Mutating a minibinder against the melibiose operon regulatory protein

The target is the melibiose operon regulatory protein from Bacillota, possibly one domain of it: MSVGHCGRLFMQVLQTTPYEYLINYRIKKSLELLGKEKTTISQIALEVGFNDVSHFIQSFKKRMSITPKQYQKQLFSHQNNIQDI

The starting minibinder is: NKELKRLKKIAKEFLKLVKKALKKAKSMKEVYKALIDIAAKNKKHIDYMFDFTMFLNAEPGAFKSPKDVYDFVAANEDELAEAFAALVLKSRQ

This is the structural model for those sequences.
Amino acid sequence: MSVGHCGRLFMQVLQTTPYEYLINYRIKKSLELLGKEKTTISQIALEVGFNDVSHFIQSFKKRMSITPKQYQKQLFSHQNNIQDI
Amino acid sequence: NKELKRLKKIAKEFLKLVKKALKKAKSMKEVYKALIDIAAKNKKHIDYMFDFTMFLNAEPGAFKSPKDVYDFVAANEDELAEAFAALVLKSRQ
């Protein structure tokens, strides 16, 4: 993949419609909240501006390749692995 | 443009960590996991992790192995750092 091709591809993916930009912003905000204890997936979806938890989960998975729950488990699994040493 | 320079420095740090992790990754699943682990260790990398993960997922068939991702990053590191910094700067308007 050439350098010029890389730049065009990168900008094409990340230069989005206003709707997609809003969704991306909301998913980014959820990443911070998913690292906090005692917050449900439903509460996080509402907090970042989704009206529909299923839409949040699908939008998150589309962008992150894993569900919000799987992401949360990975964060906490990483923290717990430090306890073995 | 002092803020852009700072954001580009962070982008370069992120990409260096990505390259290091990709040498050990054996599958695309491990690539995605490694990106998350980088951001888990330092919150300043979250935006870069998200943007890169989204890029990898949006181009079907472009990246089939960690080697594909490594070769892409290694060949385009400066351009990627500039693109990441510009996107993060734009999101903070």

All structures and binding outcomes here are computational predictions, and none has been measured by experiment.

Round 1 makes K33R and N57D in the binder. Lys33, on helix 2, contacts target Gln74, while Asn57, on helix 3, hydrogen bonds to the target's Ser65 and Arg63 backbone. The calculation disfavors the pair. No reliable bound structure emerges, though aspartate may be unsuitable because its side chain cannot donate a hydrogen bond.

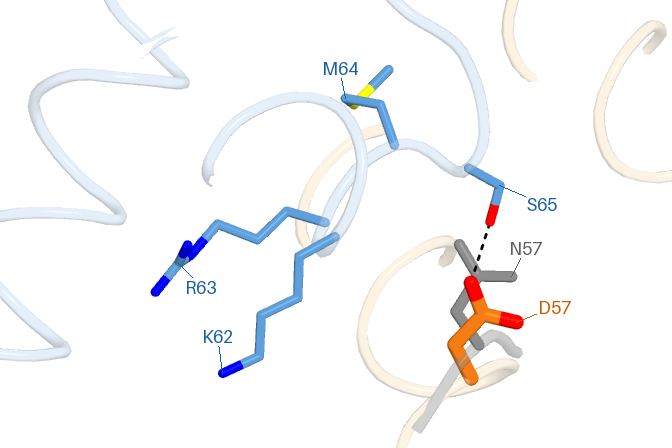
N57D beside target Arg63, Met64 and Ser65, with the old side chain gray, the new one orange and target residues blue. Throughout, dashed lines are the polar contacts of just the one model drawn; a bond that most other predictions lack is treated as absent in the text.

Round 2 combines I36L, E79Q and L80Q. Binder Ile36 nestles among target Met64, Ile66, Tyr71 and Gln74; on helix 4, Glu79 meets target Val3, Cys6 and Gly7, and Leu80 meets target Phe10. This set is expected to reduce affinity. The docking is uncertain, but reshaping or removing hydrophobic contacts could be responsible.

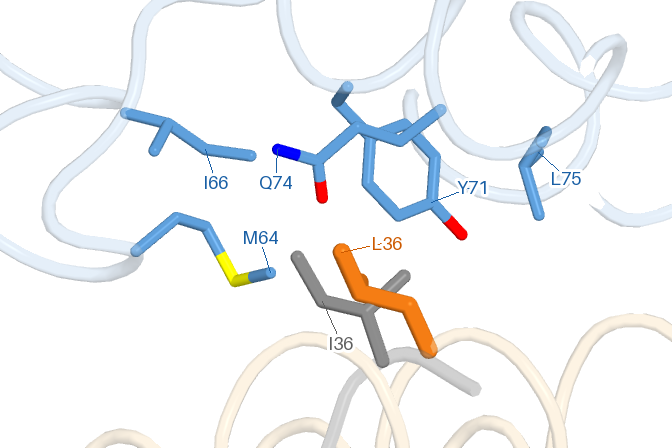
I36L among target Met64, Ile66, Tyr71 and Gln74.

Round 3 tries K33Q, D51A and A75T. Lys33 touches target Gln74, Asp51 forms a salt bridge with target Lys28, and Ala75 grazes target Val3. The variant is disfavored by the calculation and cannot be placed reliably. Losing the salt bridge is one plausible cost.

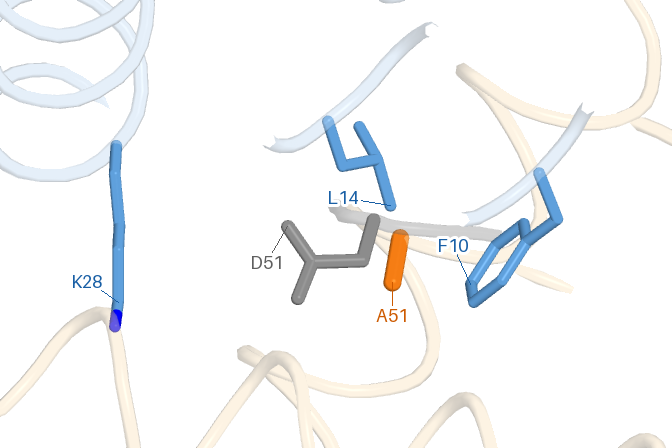
D51A with target Phe10, Leu14 and Lys28.

In round 4, A58G and A75E change alanines that only brush target Val13 and Val3, respectively. Affinity is expected to fall, and the binding mode is unresolved. Such light contacts explain little, although glycine might loosen helix 3.

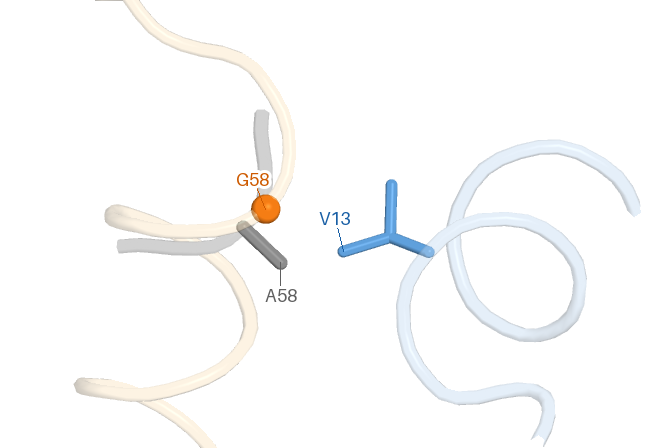
A58G near target Val13.

Round 5 brings M49I and E79I. Met49 rests on target Met64, and Glu79 hydrogen bonds to the backbone of target Gly7. The calculation disfavors these mutations and yields no trustworthy complex. Isoleucine's branched, nonpolar side chain may lack the reach needed at one site or the polarity at the other.

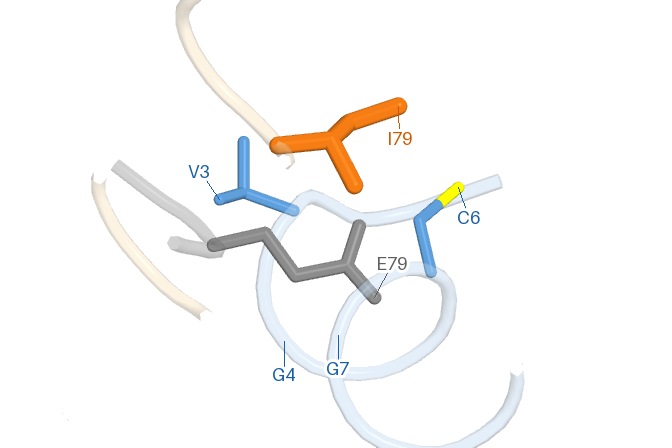
E79I beside target Val3, Gly4, Cys6 and Gly7.

Round 6 pairs F50L with N76D. Phe50, on helix 3, sits among target Asn24, Ile27, Lys28, Leu31, Arg63 and Met64, and Asn76 touches target Cys6. Reduced affinity is expected. With no dependable model of the complex, it is only an inference that leucine underfills the ring's site.

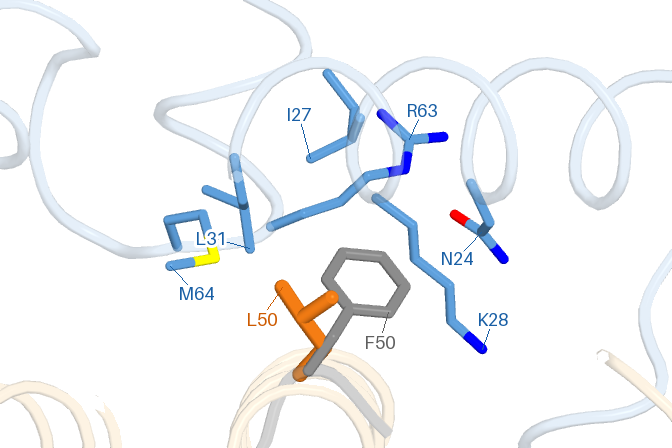
F50L among target Ile27, Lys28, Leu31 and Met64.

Round 7 makes I36F and F50I, at binder positions that both contact target Met64. The swap is disfavored by the calculation, with no settled binding mode. Both positions stay hydrophobic, which suggests that shape matters in at least one.

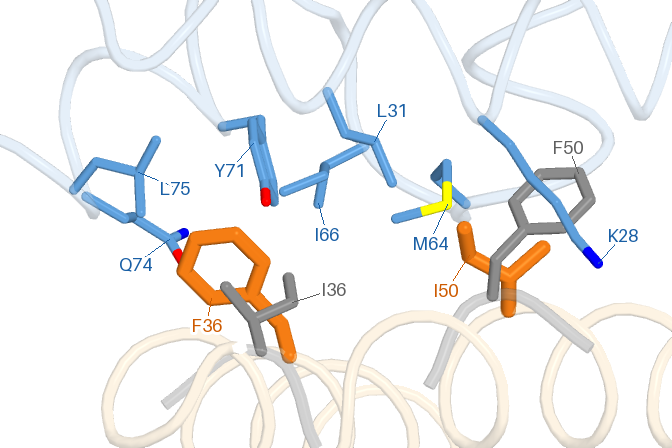
F50I and I36F with target Leu31, Met64, Ile66 and Tyr71.

Round 8, still on the starting design, introduces M54L and E59N. Met54, on helix 3, contacts target Leu14, Asn24 and Arg63, and Glu59, in the following loop, lies against target Val13. The pair is expected to enhance affinity greatly and becomes the current lead. Leu54 keeps target Leu14 and Arg63, while Asn59 only skims Val13. Binder Asp47 now reaches target Lys28, and Asp51 reaches target Leu14. The less flexible leucine may seat helix 3 better, though removing the loop's charge could also help.

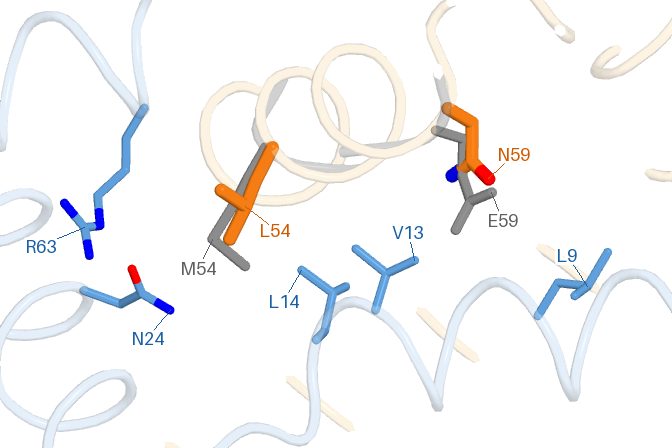
M54L and E59N with target Val13, Leu14, Asn24 and Arg63.

Round 9 tests D37E, K41R and A83V. Asp37 hydrogen bonds to target Gln74, Lys41 leans on target His78, and Ala83 touches target Phe10. Predicted affinity is essentially unchanged, so the current lead stays. Arg41 and Val83 keep their partners, but Glu37 loses the hydrogen bond. Binder Phe52 gains target Phe10 as Glu79 slips off target Gly7, so small gains and losses may cancel.

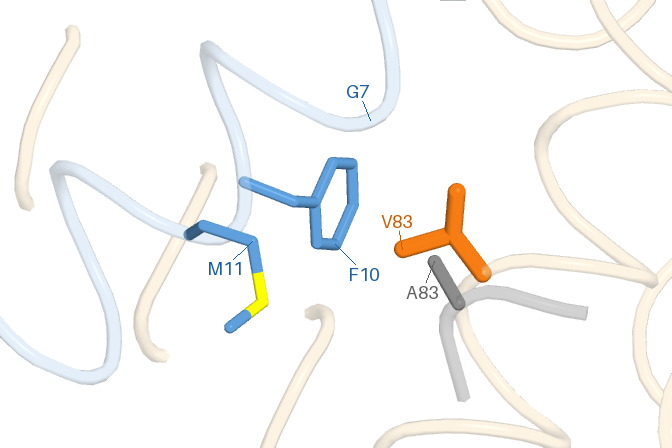
A83V beside target Gly7, Phe10 and Met11.

Round 10 makes K41V and D51K. Lys41 contacts target His78, and Asp51 touches target Leu14 while pairing with target Lys28. The calculation strongly disfavors this variant and finds no reliable placement. Turning a salt bridge into facing positive charges is a likely contributor.

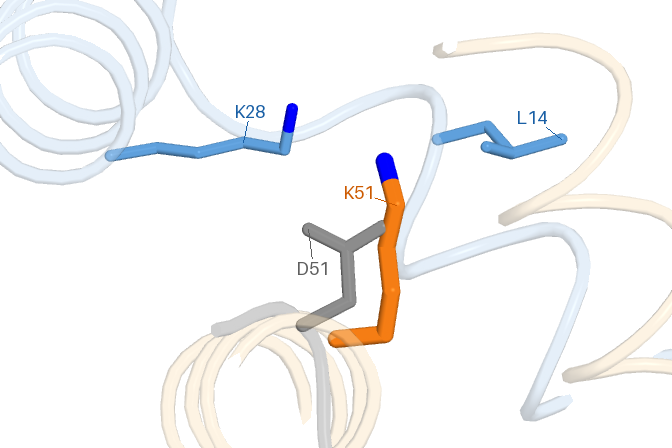
D51K with target Leu14 and Lys28.

Round 11 combines K33S, I46R and A62I. Lys33 makes a backbone hydrogen bond to target Gln74, Ile46 touches target Leu31, and Ala62, in a binder loop, has no steady partner. The calculation favors the set, which becomes the current lead. Ser33 keeps the backbone bond and adds a side-chain bond to Gln74, Arg46 spans target Leu31 and Glu32, and Ile62 grazes target Leu9. Binder Phe50 loses target Arg63. Arginine plausibly suits its site by offering leucine an aliphatic stem and glutamate a positive charge, but no mutation is isolated here.

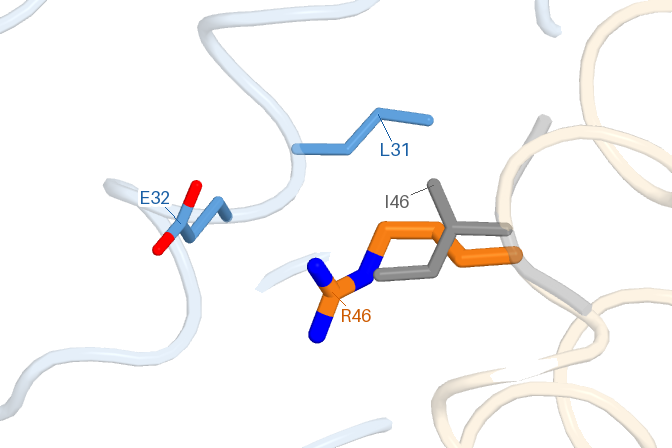
I46R beside target Leu31 and Glu32.

In round 12, F50Q replaces the ring lying against target Ile27, Leu31 and Met64, and N76Q lengthens the residue on target Cys6. A large drop in affinity is expected. The complex is poorly defined, but a polar amide is probably a weak substitute in the ring's largely nonpolar surroundings.

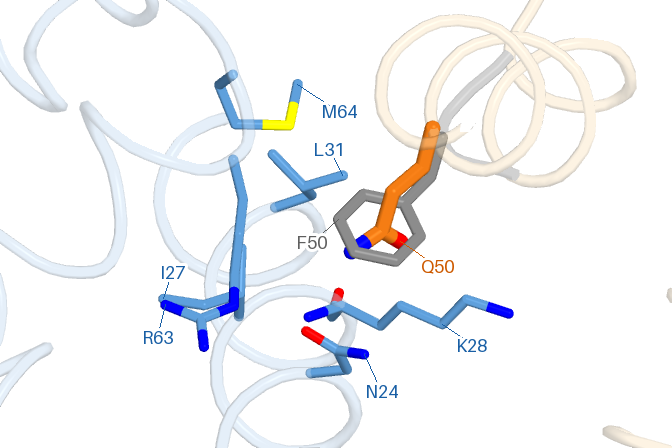
F50Q among target Ile27, Lys28, Leu31 and Met64.

Round 13 tries I36V, R46P and A83M. Ile36 contacts target Met64, Ile66, Tyr71 and Gln74, Arg46 covers target Leu31 and Glu32, and Ala83 meets target Phe10. Together they are expected to reduce affinity. Val36 no longer reaches target Met64 or Ile66, and Pro46 scarcely meets Leu31. These losses apparently outweigh new contacts, including those of Met83 with target Cys6 and Gly7.

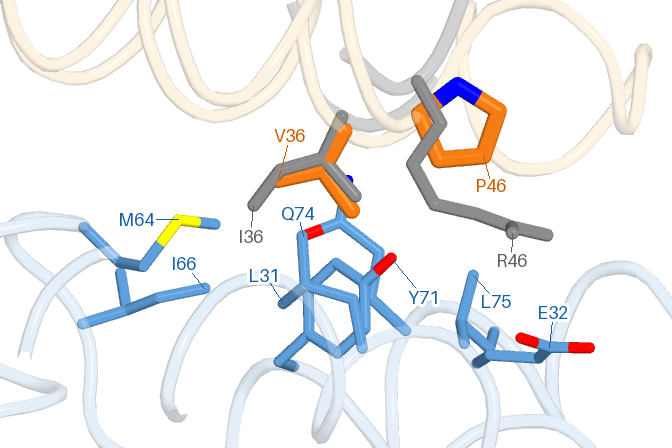
I36V and R46P with target Leu31, Glu32, Met64, Ile66 and Tyr71.

Round 14 introduces D37S, R46N and F84S. Asp37 bonds to target Gln74, Arg46 lies across target Leu31 and Glu32, and Phe84 presses on target Phe10. The combination is disfavored by the calculation. Ser37 hydrogen bonds to target Gln74 and His78, but Asn46 disengages and Ser84 hardly reaches Phe10. The lost packing probably costs more than the new bonding returns.

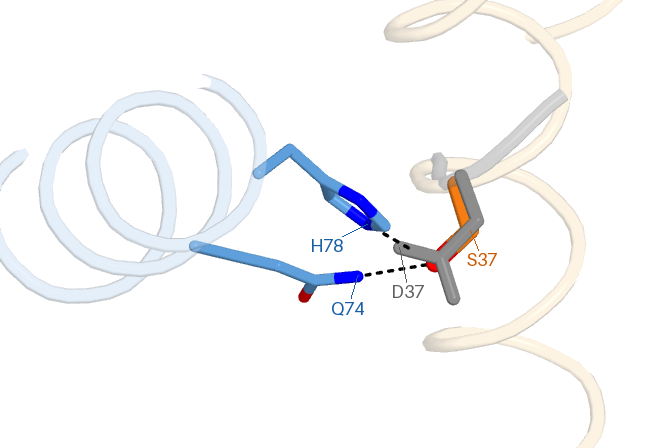
D37S with target Gln74 and His78.

Round 15 alters helix 3 with F50W, L54E and F55Y. Phe50 occupies the site around target Ile27 and Met64, Leu54 contacts target Leu14 and Arg63, and Phe55 covers target Leu9, Phe10 and Val13. This is expected to reduce affinity sharply, and no credible complex forms in the model. Larger aromatics may crowd their sites, or a carboxylate may sit poorly by target Leu14.

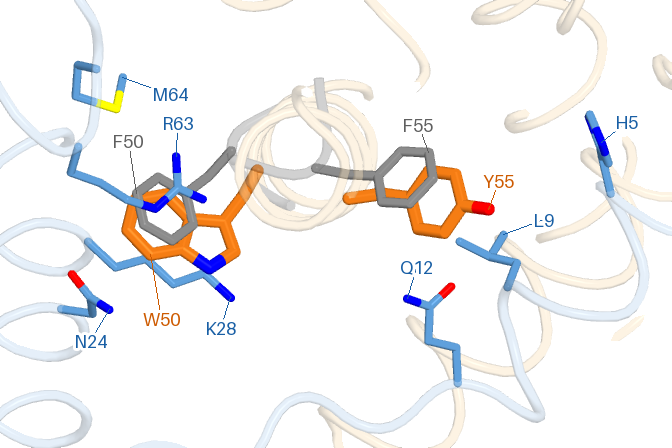
F50W and F55Y with target Leu9, Gln12, Lys28 and Met64.

Round 16 makes Y32P and A74E. Binder Tyr32, on helix 2, touches target Ser65, while binder Ala74, on helix 4, has no lasting contact. The pair is expected to enhance affinity and is carried forward as the current lead. Pro32 still meets Ser65, and Glu74 stays off the interface. Binder Leu80 gains target Phe10, and Ala83 gains target Met11. Contacts at the mutated sites do not explain the gain; a small shift in helix placement might.

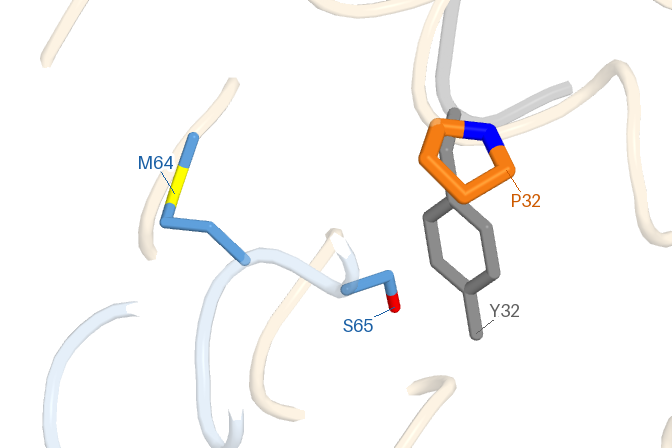
Y32P beside target Met64 and Ser65.

Round 17 tests A40V, M49R and F55L. Ala40 touches target His78, Met49 rests on target Met64, and Phe55 covers target Leu9 and Phe10. The set is heavily disfavored by the calculation, leaving the docking undetermined. A charge against Met64 and the loss of an aromatic ring are both possible causes.

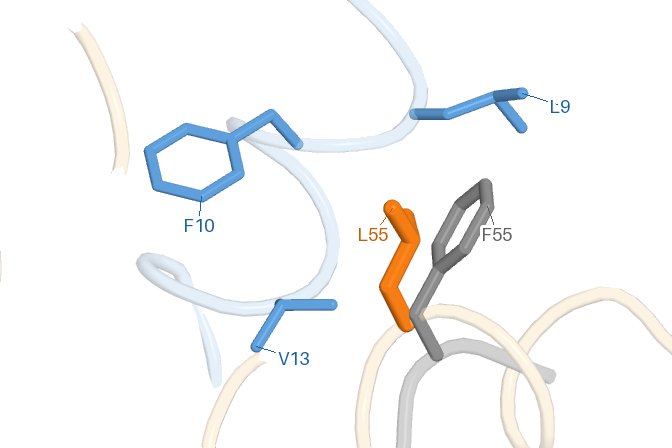
F55L with target Leu9, Phe10 and Val13.

Round 18 pairs R46P with A83V. Arg46 contacts target Leu31 and Glu32, and Ala83 sits against target Phe10 and Met11. Much lower affinity is expected. Pro46 gives up Glu32 and most of its contact with Leu31, Val83 trades target Met11 for Gly7, and binder Lys41 leaves target His78. Proline is the likelier culprit, since A83V was part of a neutral set in round 9, albeit on an earlier lead.

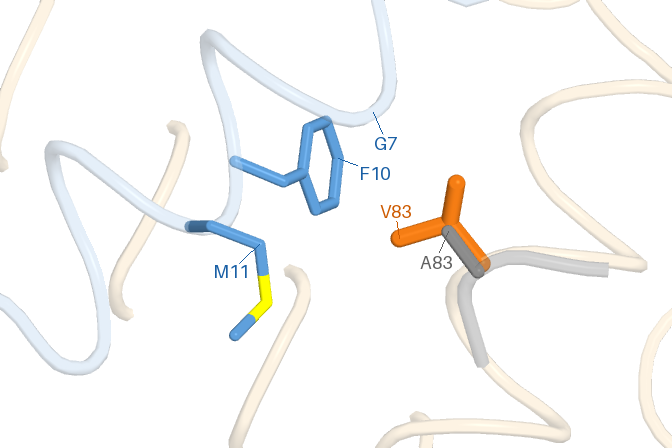
A83V near target Gly7, Phe10 and Met11.

Round 19 makes N1S and L54M. Asn1, at the binder's terminus, has no steady contact, and Leu54 lies against target Arg63. The calculation disfavors the pair. Met54 regains target Leu14 and Asn24, while binder Ala83 loses target Met11. As Ser1 also stays off the interface, the result suggests, along with round 8, that leucine fits better despite methionine's wider reach.

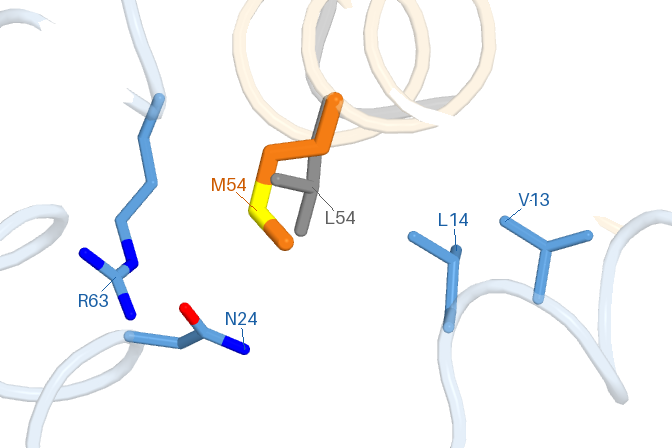
L54M with target Val13, Leu14, Asn24 and Arg63.

The best design is the lead from round 16, carrying Y32P, K33S, I46R, M54L, E59N, A62I and A74E. Its interface is confidently modeled, and its predicted affinity is far above that of the start. Its sequence is: NKELKRLKKIAKEFLKLVKKALKKAKSMKEVPSALIDIAAKNKKHRDYMFDFTLFLNANPGIFKSPKDVYDFVEANEDELAEAFAALVLKSRQ

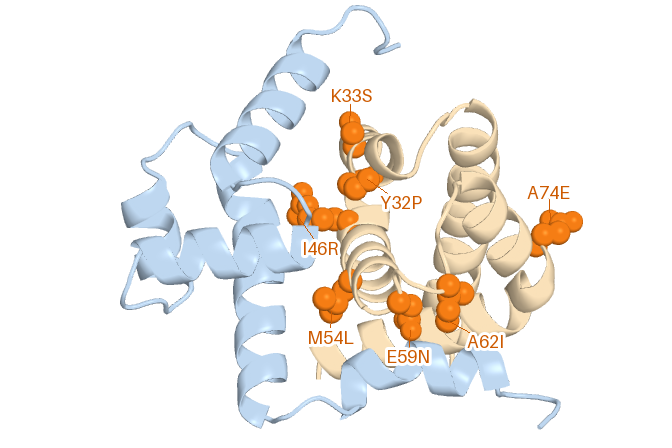
The final complex, with the target pale blue, the binder pale orange and side chains that differ from the start as orange spheres.

For this target, the predictions favor a closely fitted hydrophobic core. Binder Phe50 lies against target Ile27, Leu31 and Met64, binder Ile36 against target Met64, Ile66 and Tyr71, and binder Met49 and Leu54 against target Met64 and Arg63, respectively. Another nonpolar cluster, binder Phe55, Leu80, Ala83, Phe84 and Leu87, surrounds target Phe10. Around these, the models favor matched polar groups: an acid at binder position 51 for target Lys28, arginine at 46 for target Leu31 and Glu32, short hydrogen-bonding side chains at 33 and 37 for target Gln74, and asparagine at 57 for the target's Ser65 and Arg63 backbone.

The calculations argue against replacing Phe50, reshaping Ile36, removing or reversing the charge at 51, putting proline or asparagine at 46, and bringing polar or charged groups into either hydrophobic cluster. Because every round changes more than one residue, each of these single-position preferences remains an inference.